User: Which surface of the target does this nanobody cover? The target is the quinol monooxygenase YgiN from Desulfovibrio.

Target: MDSIKIVAEIKLKPEYRQELFPVLQALVEGSLTETGNNVYDLTENMSLPGHFFVIEEWKSDKAIEEHNETPHFKAFVTAIDVKGVALSITKPKSLF

Starting nanobody: QVQLVESGGGLVQPGGSLRLSCAASGFTFSKYAMSWVRQAPGEGFEWVSSINSGGTTIDGDSAKGRFTTSRDDAKNTLYLQMSNLQPEDTGVYYCATYRFDPDYTLTRSWGQGTQVTVSS

In silico complex, binder last:
């Protein structure tokens, strides 16, 4: 069974960065506890503060469906939605 | 059609309590996590709390220690028990859910809101 990679991107205005860090931290901590998760790494573009990538790997599509309904993910989605922040999702495939 | 209807708001004195309800229909409520959001007069929206299908919650700063989020899947109802209410808790309270397709297209559903007013 092949694992599934996800790269998620959010771009936060500078004024929201500090305010959202607690919910971002909860997202990472909660996601790492999910049995279906292999990798969950919140990263920031070193050249563009406030531009974040989440590097993710999941064991299955079912694992992703379960993740989407966790309290930490819904908290994150709600918190960015109320600030007008878009979430961009890509499912990259390894070439080699 | 997804519908979320909040109720239970009203006028309460500082220090008082209220229980808000959100009646859900048009989707399998028991399978989805839910959120509470509020908006104070003249302010932006604020996330209050979220709860998963198993009843596990995560609270924003405004809710910690004073508000409890719960759900009754048999009644398709989300609850927010608020205690020790203060004037700064005044606002419109909304329940919300978010659904993602397998290709991560987001579908957002919010209710119309219920007014909470805290004043002496």

Advisor: It covers a mostly helical stretch of the target, from E69 to V82, along with V23 and a strand carrying I89. The binder's CDR1 meets target E69, K74 and T78, its CDR2 sits around target P71, and its CDR3 reaches from target D81 to the strand. Framework residues also cover part of the helical surface. Numbering is sequential along each chain and follows no antibody scheme. Every structure and binding effect here is a computer prediction, not a measurement.

User: Taking the best design so far as the parent each time, how does S50→R/Y98→N/P102→W fare?

Advisor: It underperforms by a wide margin in silico. In the parent, binder S50 rests against target K74 and A75, while binder Y98 lies across target V77 and T78 and hydrogen-bonds to D81. Binder P102 has no consistent contact. The variant cannot be placed reliably, and no single edit can be blamed.

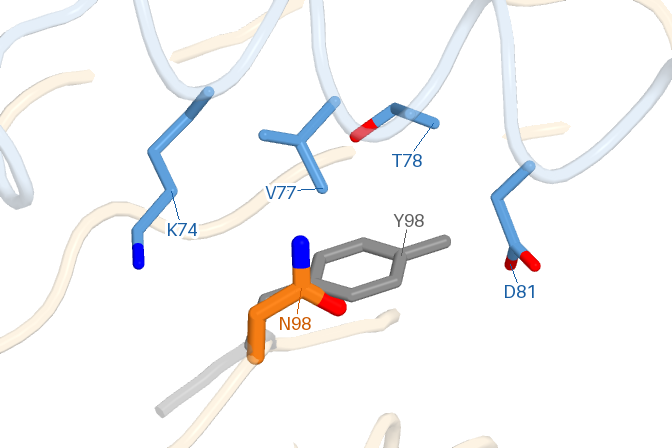
Y98→N is overlaid on the parent's pose near target K74, V77, T78 and D81, with the old side chain gray, the new one orange and target residues blue. Only one of the repeated predictions is pictured each time, with dashes for its possible hydrogen bonds; some don't hold up in repeat predictions, and the text doesn't count them.

User: What about F100→I?

Advisor: This variant outperforms the parent in silico and replaces it. The CDR3 phenylalanine touches target F73 and L87; isoleucine keeps F73 and trades L87 for I89. A compact, branched side chain may fit this hydrophobic patch better than a ring.

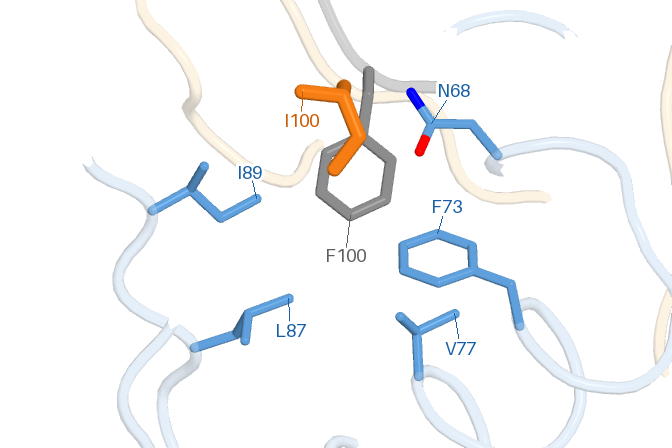
F100→I is shown with target F73, L87 and I89.

User: And A33→Y/S50→F/Y104→F?

Advisor: In silico it underperforms badly, with no dependable binding mode. The parent's small A33 and S50 both sit against target K74, where rings may not fit. The CDR3 edit also removes the hydroxyl of Y104, which in this parent hydrogen-bonds to target K91.

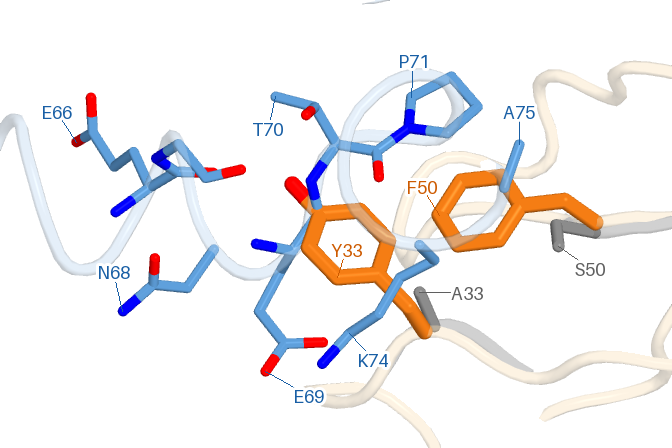
A33→Y/S50→F is overlaid on the parent's pose near target E69, K74 and A75.

User: How does Y32→F/A33→D/Y104→F do?

Advisor: It underperforms in silico. Binder F32 and D33 both lose target E69, perhaps partly because aspartate repels glutamate. Binder F104 gives up target K91 and lies against N68, F73 and I89. The whole nanobody shifts: its F45 gains a backbone hydrogen bond to target K83, but its S35 leaves target T78 and its E46 nears the similarly charged target E19.

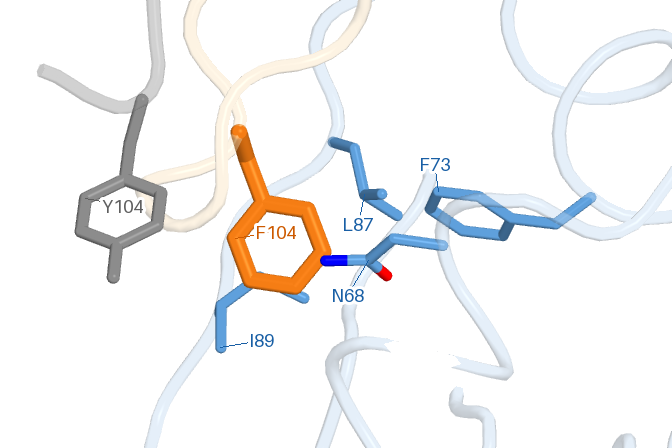
Y104→F is shown near target N68, F73 and I89, with the parent overlaid on the variant's pose.

User: What happens with S35→Y/S53→D/L106→N?

Advisor: The variant strongly underperforms in silico, and its placement is uncertain. The parent's S35 hydrogen-bonds to target T78, whereas its S53 and L106 only graze target E69 and V77, respectively. Tyrosine could crowd the helix, and aspartate could repel E69.

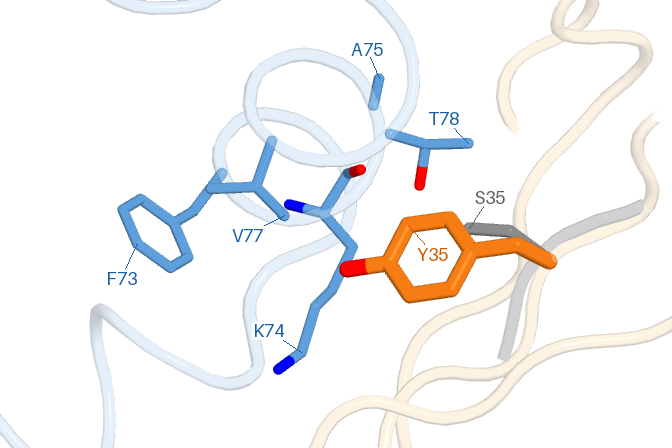
S35→Y is overlaid on the parent's pose near target K74, A75 and T78.

User: And Y32→K/T56→F/Y104→W?

Advisor: It underperforms heavily in silico. The parent's Y32 touches target E69, its T56 target P71, and its Y104 target I89 and K91. The larger rings may be hard to accommodate, but no trustworthy pose shows which edit matters.

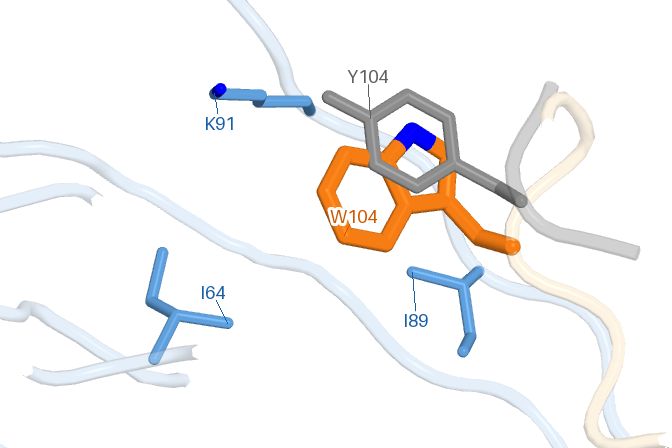
Y104→W is overlaid on the parent's pose near target I64, I89 and K91.

User: What does T56→N/L106→I do?

Advisor: This pair underperforms in silico. In CDR2, asparagine only brushes target P71, perhaps for want of threonine's methyl group. Binder I106 swaps a faint contact with target V77 for one with L87. Elsewhere, packing is lost between binder A33 and target E69, and between binder N52 and target T70.

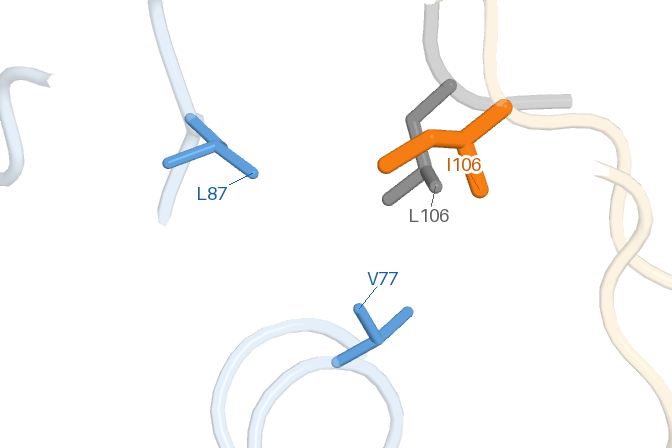
L106→I is shown with target V77 and L87.

User: How about Y98→H/R99→K?

Advisor: In silico it underperforms severely, without a settled pose. Histidine may not reproduce the way binder Y98 spans the target's helix to D81. Binder R99 merely skims target K74, though its replacement could still affect the shape of CDR3.

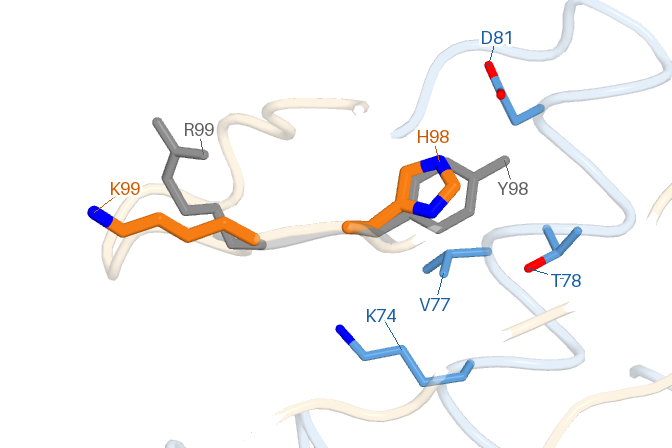
Y98→H/R99→K is overlaid on the parent's pose near target K74, V77, T78 and D81.

User: What about S35→W alone?

Advisor: That edit greatly underperforms in silico and leaves no credible complex. Tryptophan removes the hydroxyl facing target T78 and probably needs more room than this CDR1 site offers.

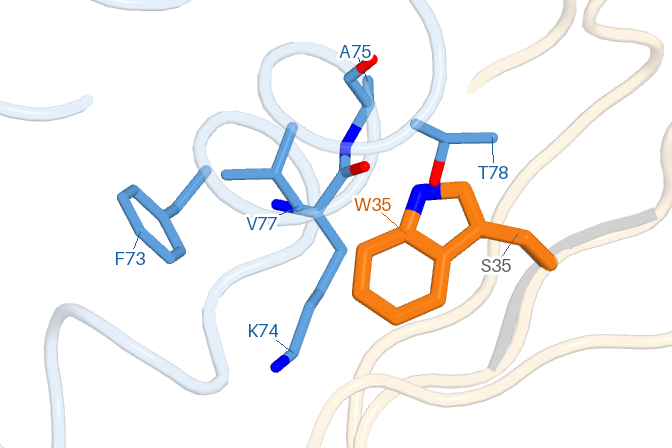
S35→W is overlaid on the parent's pose near target K74, A75 and T78.

User: And T56→V/L106→D/R108→N?

Advisor: It underperforms by a long way in silico, with no clear placement. Valine drops a hydroxyl near target P71. Asparagine cannot keep binder R108's salt bridge to target D81, and aspartate adds negative charge nearby, so CDR3 may match this acidic spot poorly.

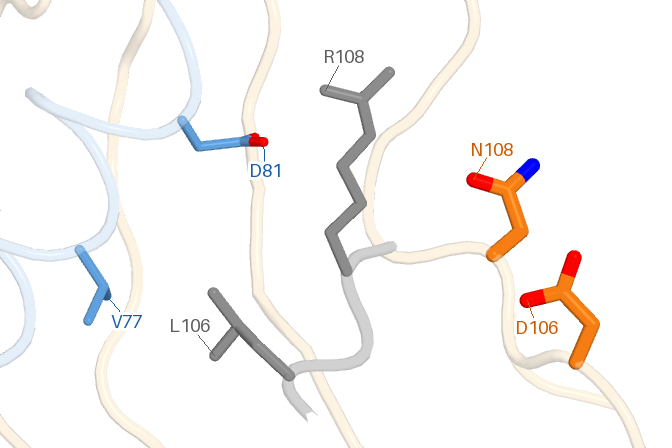
L106→D/R108→N is overlaid on the parent's pose near target V77 and D81.

User: How does Y32→H/A33→E/Y104→Q fare?

Advisor: The combination underperforms sharply in silico. Glutamate replaces an alanine lying against acidic target E69, histidine alters another contact with E69, and glutamine offers target I89 less hydrophobic surface. Any of these could contribute, as the variant's pose is unreliable.

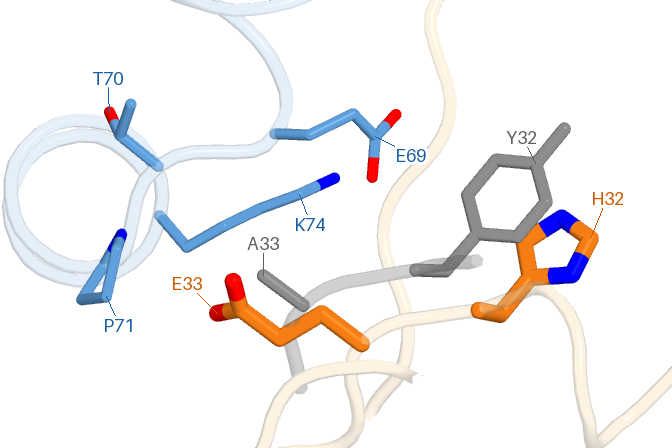
Y32→H/A33→E is shown with target E69, T70, P71 and K74.

User: What about S35→N?

Advisor: It underperforms greatly in silico, without a convincing pose. Asparagine can form hydrogen bonds, yet it does not stand in for serine at target T78. The site seems to need serine's size and geometry as well as its polarity.

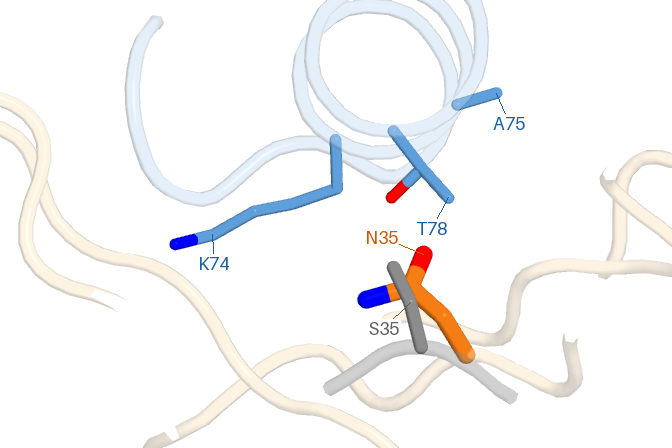
S35→N is shown with target K74, A75 and T78.

User: And S35→D/I58→T/Y98→F?

Advisor: In silico this variant underperforms heavily, and its position is unresolved. Aspartate replaces the serine facing target T78, threonine offers target P71 and A75 less hydrophobic surface, and phenylalanine lacks a hydroxyl for target D81. The single edits at binder S35 suggest that losing serine could be enough.

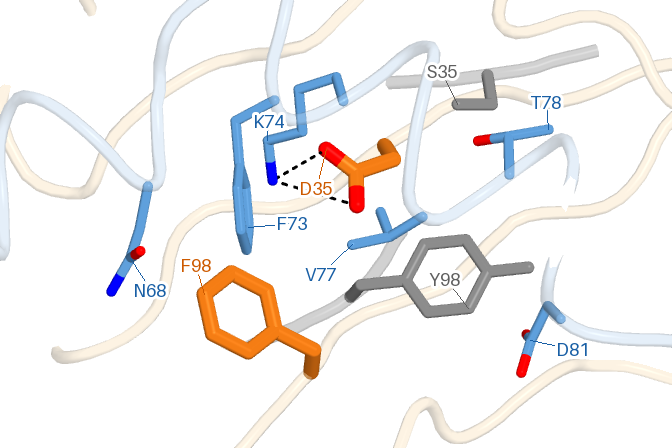
S35→D/Y98→F is shown with target K74, V77, T78 and D81.

User: What happens with N52→S/Y104→L/R108→K?

Advisor: It outperforms in silico and becomes the parent. Serine keeps the CDR2 contacts with target T70 and P71, and lysine preserves the salt bridge to target D81. Leucine loses the hydrogen bond to target K91 but touches T90 as well as I89 and K91. It may fit the strand better, though the edits' effects are not separated.

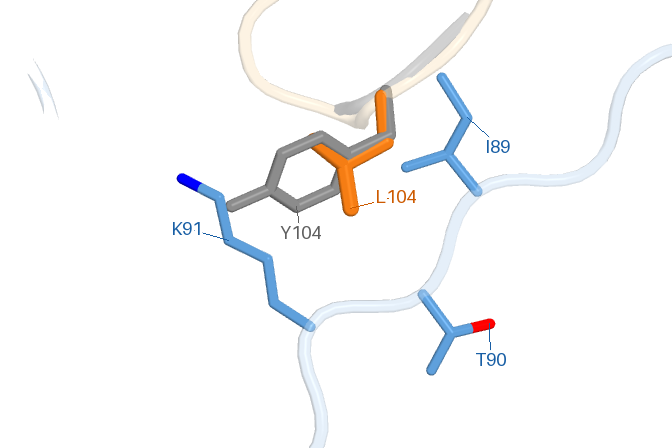
Y104→L is shown with target I89, T90 and K91.

User: How about Y32→R/S53→N?

Advisor: The pair outperforms the parent in silico, and both edits carry forward. Where tyrosine simply rests against target E69, arginine forms a salt bridge. Binder N53, like the serine before it, hardly reaches E69. Charge pairing is the likelier explanation, but neither edit appears alone.

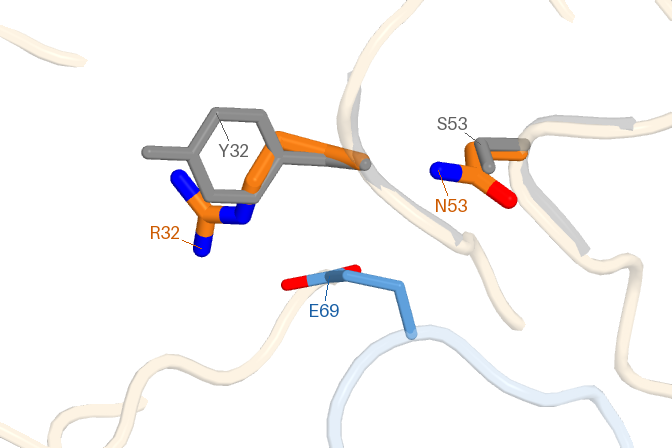
Y32→R/S53→N is shown with target E69.

User: And S52→P/T56→V?

Advisor: It underperforms drastically in silico, with no reliable pose. Both parent residues lie against target P71, and binder S52 also meets target T70. Proline may distort CDR2, but valine also appears in an earlier variant that fares poorly, so either could be responsible.

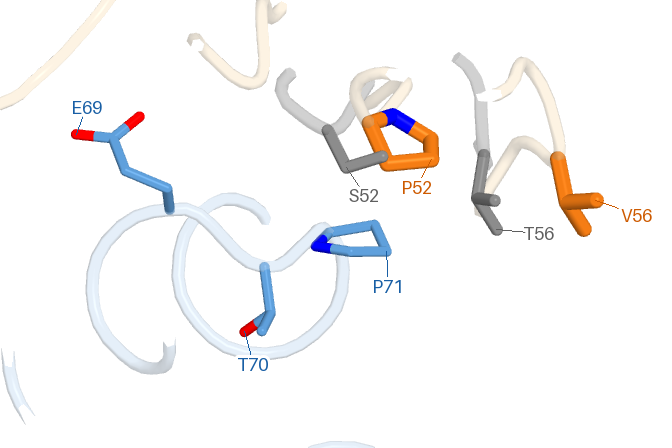
S52→P/T56→V is shown with target E69, T70 and P71.

User: What does A33→K do?

Advisor: In silico it underperforms by a large margin and cannot be placed with confidence. Alanine tucks against target E69 and K74, with a backbone hydrogen bond to E69. Variants with aromatic, acidic or basic replacements all fall behind, which suggests a shortage of space.

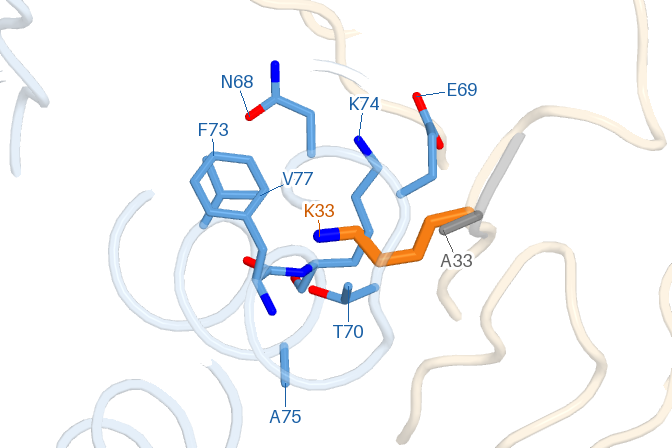
A33→K is overlaid on the parent's pose near target E69, F73 and K74.

User: Which design comes out best overall?

Advisor: The one carrying Y32→R/N52→S/S53→N/F100→I/Y104→L/R108→K. It far outperforms the starting nanobody in silico, and its interface is predicted with confidence.

Its sequence: QVQLVESGGGLVQPGGSLRLSCAASGFTFSKRAMSWVRQAPGEGFEWVSSISNGGTTIDGDSAKGRFTTSRDDAKNTLYLQMSNLQPEDTGVYYCATYRIDPDLTLTKSWGQGTQVTVSS

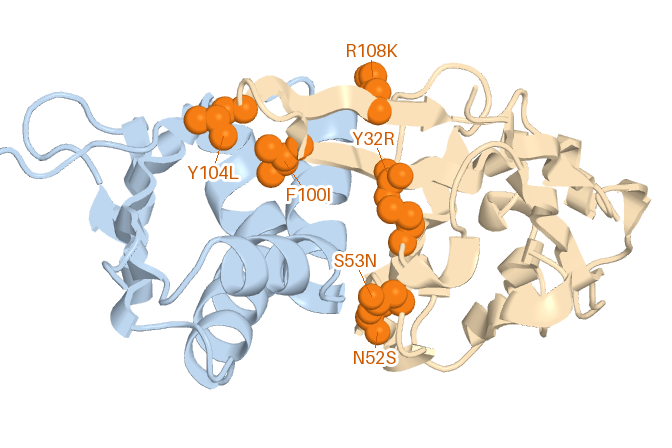
The whole final complex is shown with the target pale blue, the binder pale orange and side chains that differ from the start as orange spheres.

User: What does this target want from a binder?

Advisor: The predictions favor positive side chains facing its acidic residues, with binder R32 at target E69 and binder K108 at target D81. They favor aliphatic side chains in CDR3, with I100 on target F73 and I89, and binder L104 along the strand. Of these choices, only I100 is supported by a single edit.

Against the helix, the favored design keeps binder A33 and S50 small, S35 hydrogen-bonded to target T78, and binder Y98 reaching target D81. Binder S52, T56 and I58 surround target P71. The framework stays hydrophobic, with W47 on target V23, A75, T78 and A79, and binder V37, F45 and W110 on target V82.

The predictions argue most directly against enlarging binder A33 or S35. Less certainly, they disfavor replacing Y98 or T56, putting proline at position 52, or adding acidic side chains near target E69 and D81.